The target is a transcription activator effector binding protein, or possibly one domain of it. Its binding site spans helices, strands and loops, mixing hydrophobic patches with polar side chains and exposed backbone. The binder is a helical miniprotein of 67 residues.

Target sequence: MEIKENQELIMENVLSFRGKVTQQQMQDEMMKIGEVIQRIGVQKNGPLTTATFSVEEGSLGQVMDVEILVPLNKRVELPASYTFKPMIKVVHALRARHIGNPAMLPNTINALNDYIVKNNVQVITATYNVIVKDAIREDDVNDMIVDIYLGCNSNNPI

Starting binder sequence: ESLFLLFFFFFLFNFYSSPNYKEVKKRFEEAKKNGEDLREVYKEFKETGDSEEAVSAFFVYVEFKNA

Structure prediction before any mutation:
């Protein structure tokens, strides 16, 4: 696993969904986004990214306030439930690359914790989880790559 | 279709539902109410040696920095 500082996460022509979702609603929304992209006739132009802003208990279980971000190959008009964002930019970022099974994510997070405390890093954003390489079958889970980005406060005058 | 996206979100939802995450979040809420420095609370959890609490503290701390 690899941690890099002073990185940038840049996405252009982004389809954005922002809302409070249960686990089932998150899965449903992923399917809907795929259908919208195909119906409109545009193409995904980079990895899907998610961010979680808060979590609360609702009457039907845990509800996450999430954003789902899909970069597209061009500017388009979107249905009302989505927002088109011309650009998203997370600067001065820490990036942790997680390779393999998400059950091992705690190891990657603990490496981030060590880095943040040792280097006195000031985190100012949610985690942006970039699905760099997906797995299609269960046997391919070791090939998955998720990049976790954290926007940080920069105090360097350079 | 992506099996991994399903596994990734399944992991996140289960993590946020865990008693450990909820206990750590409760500590941060009390600290905020009492005027404690949330960064020091985060460091305390990192230094406890309990890796599960440290992971929970990371996510709670990031959540509070967004609020």

Every structure and binding outcome here is computed, and none is measured.

## Design 1: F11H

Binder Phe11, in helix 1, rests against target Leu105 and Pro106. According to the prediction, F11H makes the binder worse at holding the target. The histidine lies against target Pro102 and Ala103 instead, probably because a smaller, polar ring suits the original hydrophobic patch less well. The starting design remains the current lead.

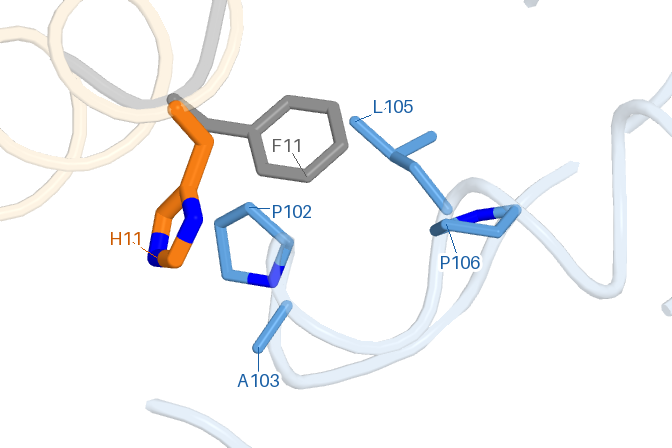
F11H near target Pro102, Ala103, Leu105 and Pro106, with the old side chain gray, the new one orange and target residues blue. In every panel, a dashed line is a polar contact in that particular model; the text goes by what most predictions agree on, which may be fewer bonds.

## Design 2: F4I and F58Q

Binder Phe4, in helix 1, touches target Pro102, Met144 and Val146. Binder Phe58, in helix 4, sits among target Ile109, Leu112, Asn113, Ile116, Thr127 and Leu150. For the F4I/F58Q variant, the interface is predicted to bind far worse. No reliable bound arrangement emerges. Lost hydrophobic packing is a likely cause, but neither substitution can be blamed individually.

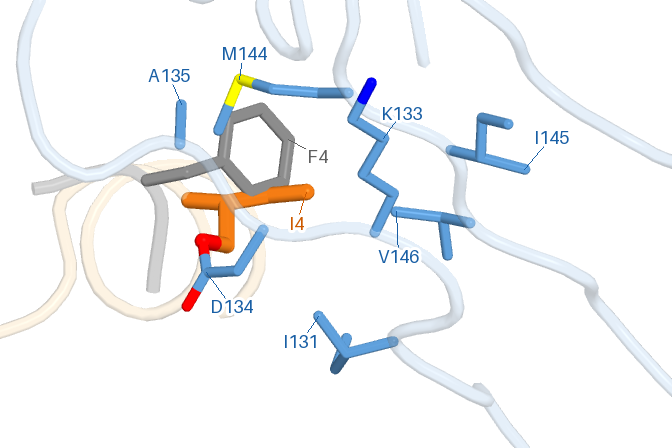
F4I with target residues including Ile131, Met144 and Val146.

## Design 3: E63Y

Binder Glu63, in helix 4, contacts target Ser54 and hydrogen-bonds to the backbone of target Val55. E63Y is expected to weaken binding greatly. Tyrosine spreads across target Thr52, Phe53, Ser54 and Val55, without the hydrogen bond. A bulky ring may fit this strand poorly despite touching more of it.

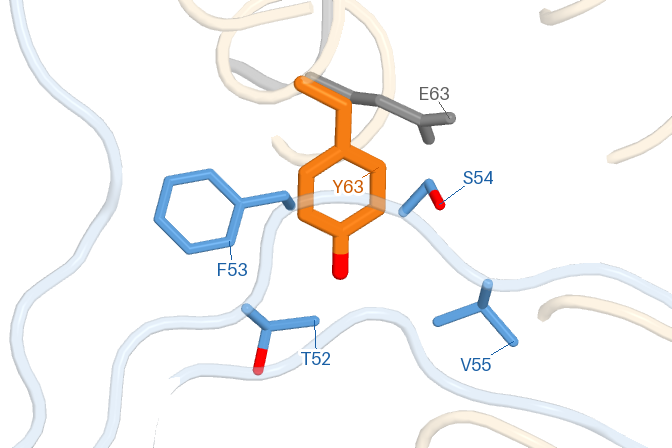
E63Y beside target Thr52, Phe53, Ser54 and Val55.

## Design 4: L3Y and F10D

In helix 1, binder Leu3 lies against the target loop at Ile136, Arg137 and Glu138, while binder Phe10 only grazes target Gln23. In the L3Y/F10D variant, predicted recognition of the target improves over the current lead.

Tyr3 keeps the loop contacts, adds target Ala135 and hydrogen-bonds through its backbone to target Asp134. Asp10 remains peripheral. Fuller coverage of the loop may help, as may replacing a little-used hydrophobic ring, but the effects cannot be separated. Both substitutions are carried forward.

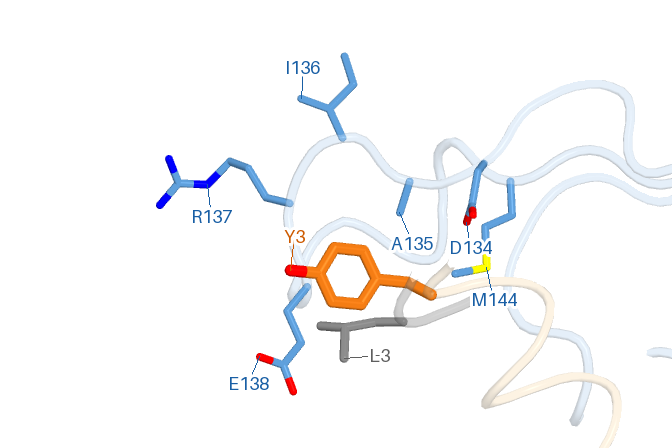
L3Y with target Asp134 through Glu138 and Met144.

## Design 5: F7Y and K43F

Binder Phe7, in helix 1, meets target Pro102, Val141 and Met144, and binder Lys43, in helix 3, brushes target Val117 and Asn120. In the model, F7Y with K43F appears roughly neutral and is not kept. Tyr7 retains its packing and hydrogen-bonds to the backbone of target Glu138, while Phe43 settles on target Val117. The new bond may merely repay the cost of taking the hydroxyl out of water.

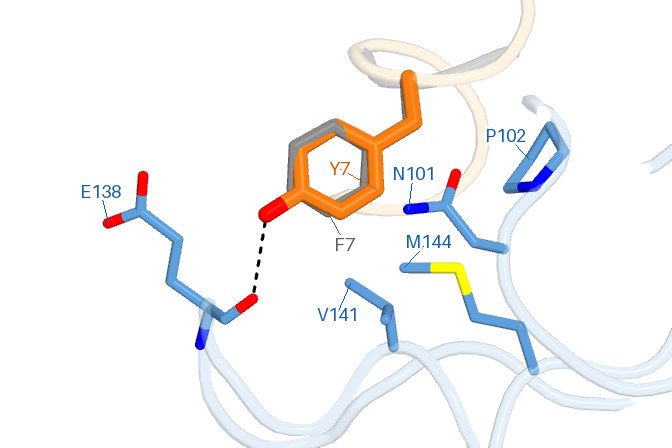
F7Y near target Pro102, Glu138, Val141 and Met144.

## Design 6: K22L and N66P

Binder Lys22, in helix 2, forms a salt bridge with target Glu57, and binder Asn66, in helix 4, touches target Phe53 and Ala126. The prediction is that K22L with N66P makes the binder far worse at holding the target. Its placement becomes uncertain. Leucine cannot form the salt bridge and proline may distort the helix end, so either could be responsible.

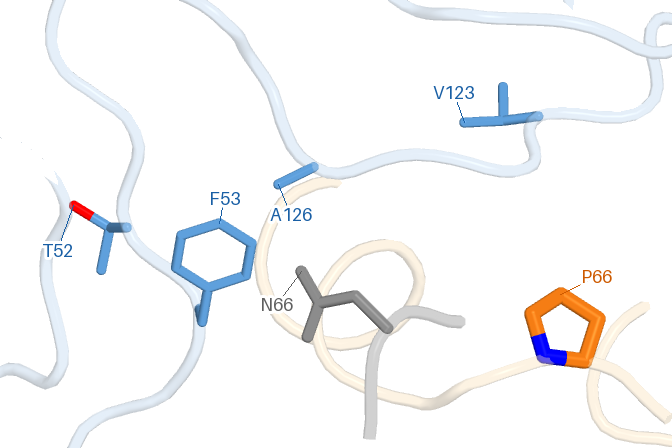
N66P, overlaid on the earlier design's pose, near target Thr52, Phe53, Val123 and Ala126.

## Design 7: S17L

Binder Ser17, in helix 1, scarcely reaches target Gln62. For the S17L variant, the modelled interface binds far worse. Leucine presses against that glutamine, and binder Glu63 loses its hydrogen bond to target Val55, although binder Phe9 and Arg39 gain contacts. Crowding at a polar edge is possible, but the contacts do not explain so large an effect.

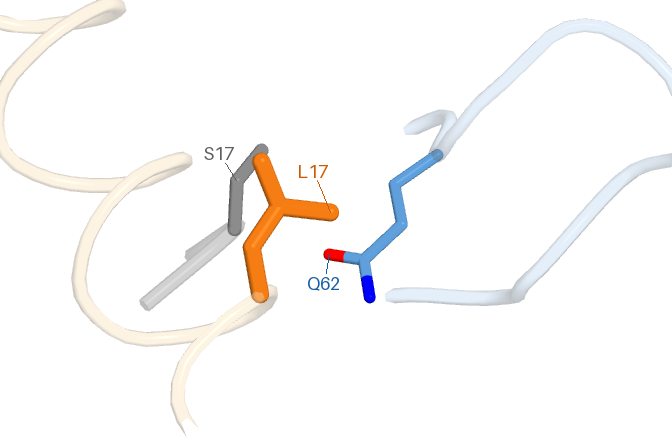
S17L beside target Gln62.

## Design 8: F9P

Binder Phe9, within helix 1, nestles against target Met26, Met30 and Thr50. F9P is expected to weaken binding severely, and the model finds no dependable binding position. Proline removes the aromatic ring and lacks the backbone NH used in helical hydrogen bonding, so both packing and helix shape probably suffer.

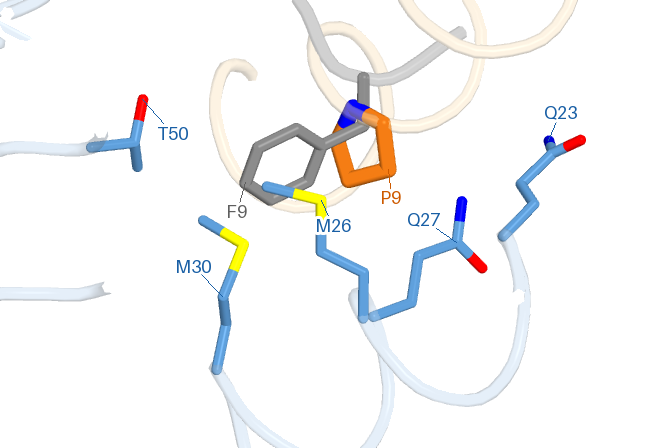
F9P with target Gln23, Met26, Gln27, Met30 and Thr50.

## Design 9: K46V

Binder Lys46, in helix 3, lies along target Asn113, Asp114 and Val117, forming a salt bridge with the aspartate. In the K46V variant, computed recognition is better than in the current lead.

Valine gives up the salt bridge but still touches target Asn113 and Val117. Binder Lys43 and Glu47 now also close against that target valine, and binder Arg39 against target Asn120. A compact hydrophobic side chain may let the helices sit more snugly, outweighing a charge pair that water can weaken. K46V joins the current lead.

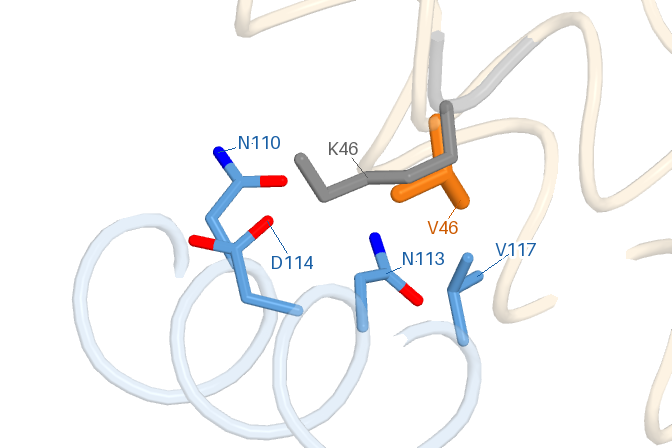
K46V near target Asn110, Asn113, Asp114 and Val117.

## Design 10: R39Q and V62I

Binder Arg39, in helix 3, hydrogen-bonds to target Asn120 and the backbone of Asn120 and Val121. Binder Val62, in helix 4, touches target Ala126. As modelled, R39Q with V62I appears about neutral, and the current lead stands. Gln39 hydrogen-bonds to target Asn120 and Gln122, while Ile62 keeps the alanine contact. One polar network plausibly substitutes for another.

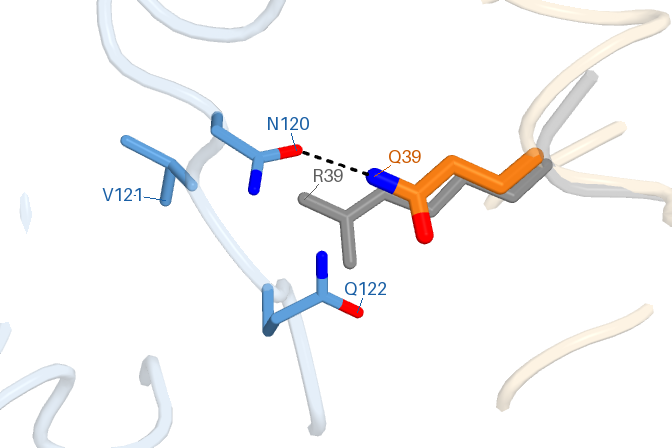
R39Q with target Asn120, Val121 and Gln122.

## Design 11: V62I

Here only binder Val62 changes, opposite target Ala126. According to the prediction, V62I leaves the binder about as good at holding the target, and it is not adopted. Isoleucine preserves the contact, although binder Phe9, Phe58 and Asn66 lose some of theirs. The extra carbon seems tolerated, suggesting that R39Q also has little effect in the previous design.

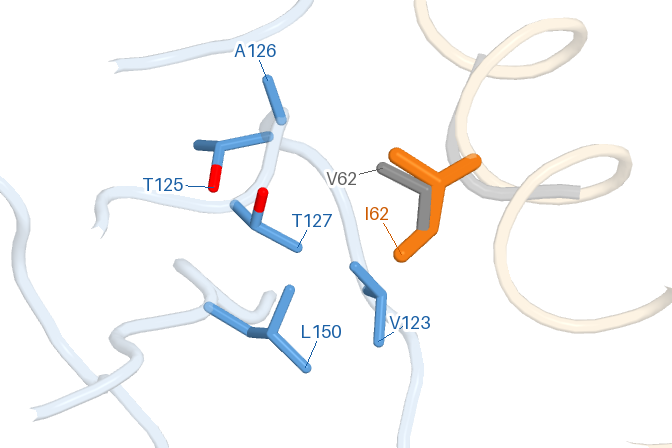
V62I near target Thr125, Ala126 and Thr127.

## Design 12: Y16S

Binder Tyr16, in helix 1, leans on target Val55 and Met64. For the Y16S variant, the interface is predicted to bind much as before, so tyrosine stays. Serine retains the valine contact and hydrogen-bonds to target Gln62 through both side chain and backbone, while contacts shift near the binder's N-terminus. The polar bonds may offset the lost ring.

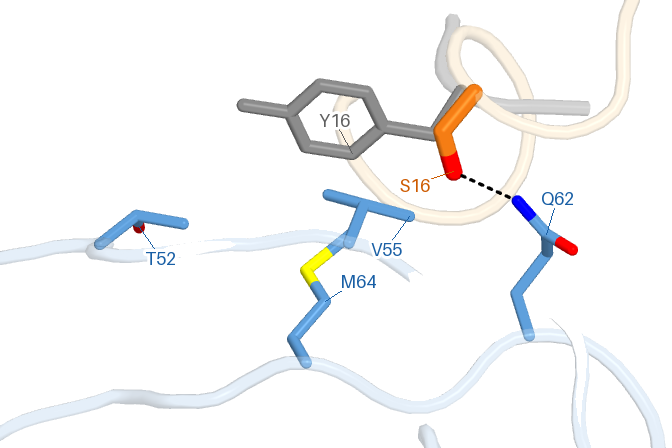
Y16S with target Thr52, Val55, Gln62 and Met64.

## Design 13: E1D and E47K

Binder Glu1, in the N-terminal loop, skims target Asp134, and binder Glu47, in helix 3, touches target Val117. E1D with E47K is expected to leave binding essentially as is, and neither is retained. Both new residues repeat the old contacts, which probably depend little on length at position 1 or charge at position 47.

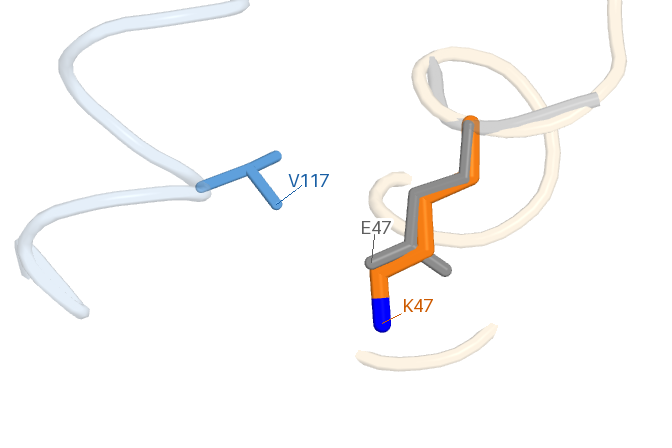
E47K beside target Val117.

## Design 14: E47K

This design isolates the charge reversal at binder Glu47, next to target Val117. In the E47K variant, predicted recognition about equals that of the current lead, which stays unchanged. Lysine touches the same valine, presumably because either side chain can offer it methylene groups.

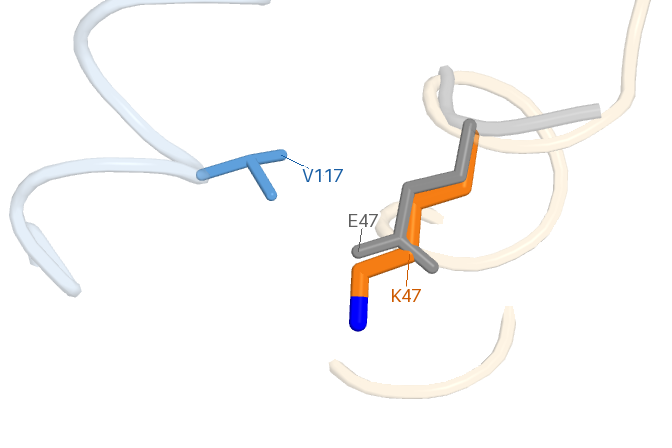
E47K and the neighbouring target Val117.

## Design 15: E1M

Binder Glu1 makes only glancing contact with target Asp134. In the computation, E1M appears roughly neutral and is not carried forward. Methionine reaches target Met31, but a contact from a potentially mobile chain end may be worth little.

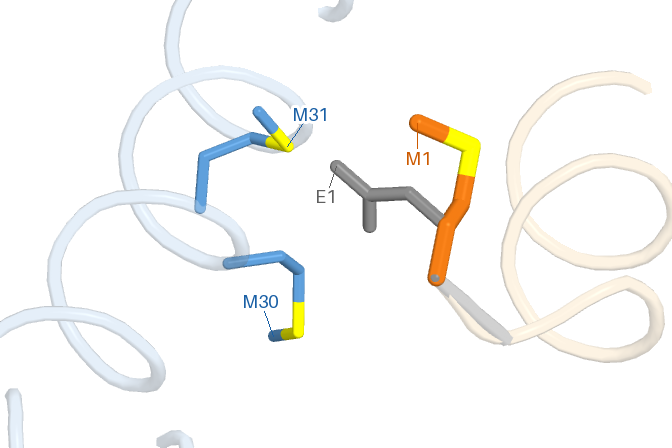
E1M near target Met30 and Met31.

## Design 16: A54V

Binder Ala54, in helix 4, hydrogen-bonds through its backbone to target Asn113. According to the prediction, A54V makes the binder far worse at holding the target. Valine keeps the bond and adds packing against the asparagine. However, binder Ser51 loses its backbone hydrogen bond to target Asn110, and binder Phe7 and Glu47 part from target Met144 and Val117, respectively. The branched side chain may wedge apart closely fitted surfaces.

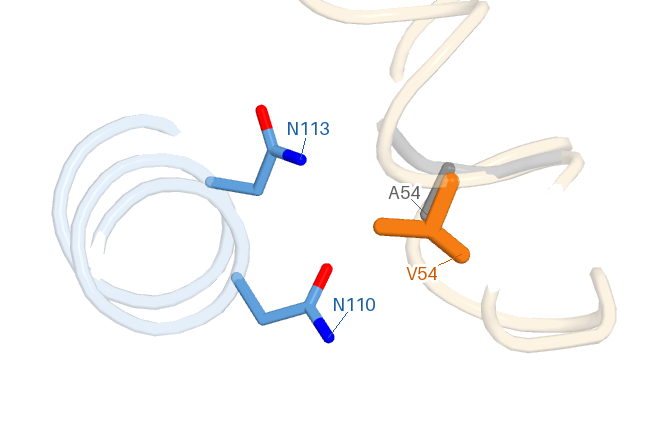
A54V beside target Asn110 and Asn113.

## The final design

The best design is Design 9, which carries L3Y, F10D and K46V. It is predicted to bind far better than the starting design, and its interface is modelled with confidence.

Final binder sequence: ESYFLLFFFDFLFNFYSSPNYKEVKKRFEEAKKNGEDLREVYKEFVETGDSEEAVSAFFVYVEFKNA

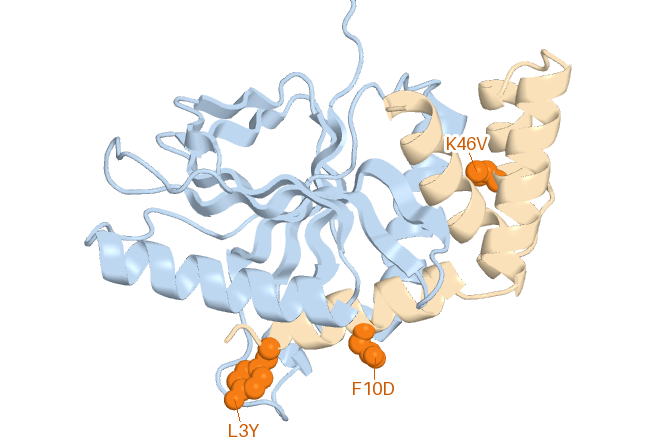
The whole final complex, with the target pale blue, the binder pale orange and side chains that differ from the start as orange spheres.

## What this target wants

The predictions favor a broad hydrophobic face on binder helices 1 and 4. Binder Phe4, Phe7, Phe9 and Phe11 cover largely nonpolar patches, and Phe58 sits against the target helix bearing Ile109 and Ile116. Phe11 has the cleanest support, since the substitutions at positions 4 and 58 come together and proline at position 9 also alters the backbone.

Around this face, the predictions favor binder Tyr3 against the target's Asp134 to Glu138 loop, tested only together with Asp10, and a compact valine at binder position 46 against target Val117. They also favor keeping alanine at 54, serine at 17 and glutamate at 63, although the final model lacks that glutamate's hydrogen bond. Binder positions 1, 7, 16, 39, 43, 47 and 62 tolerate the substitutions tried.

The changes to avoid are added bulk at binder positions 17, 54 and 63, histidine at 11, proline at 9, and the pairs F4I/F58Q and K22L/N66P. On this surface, a side chain that touches more of the target can still lower predicted binding.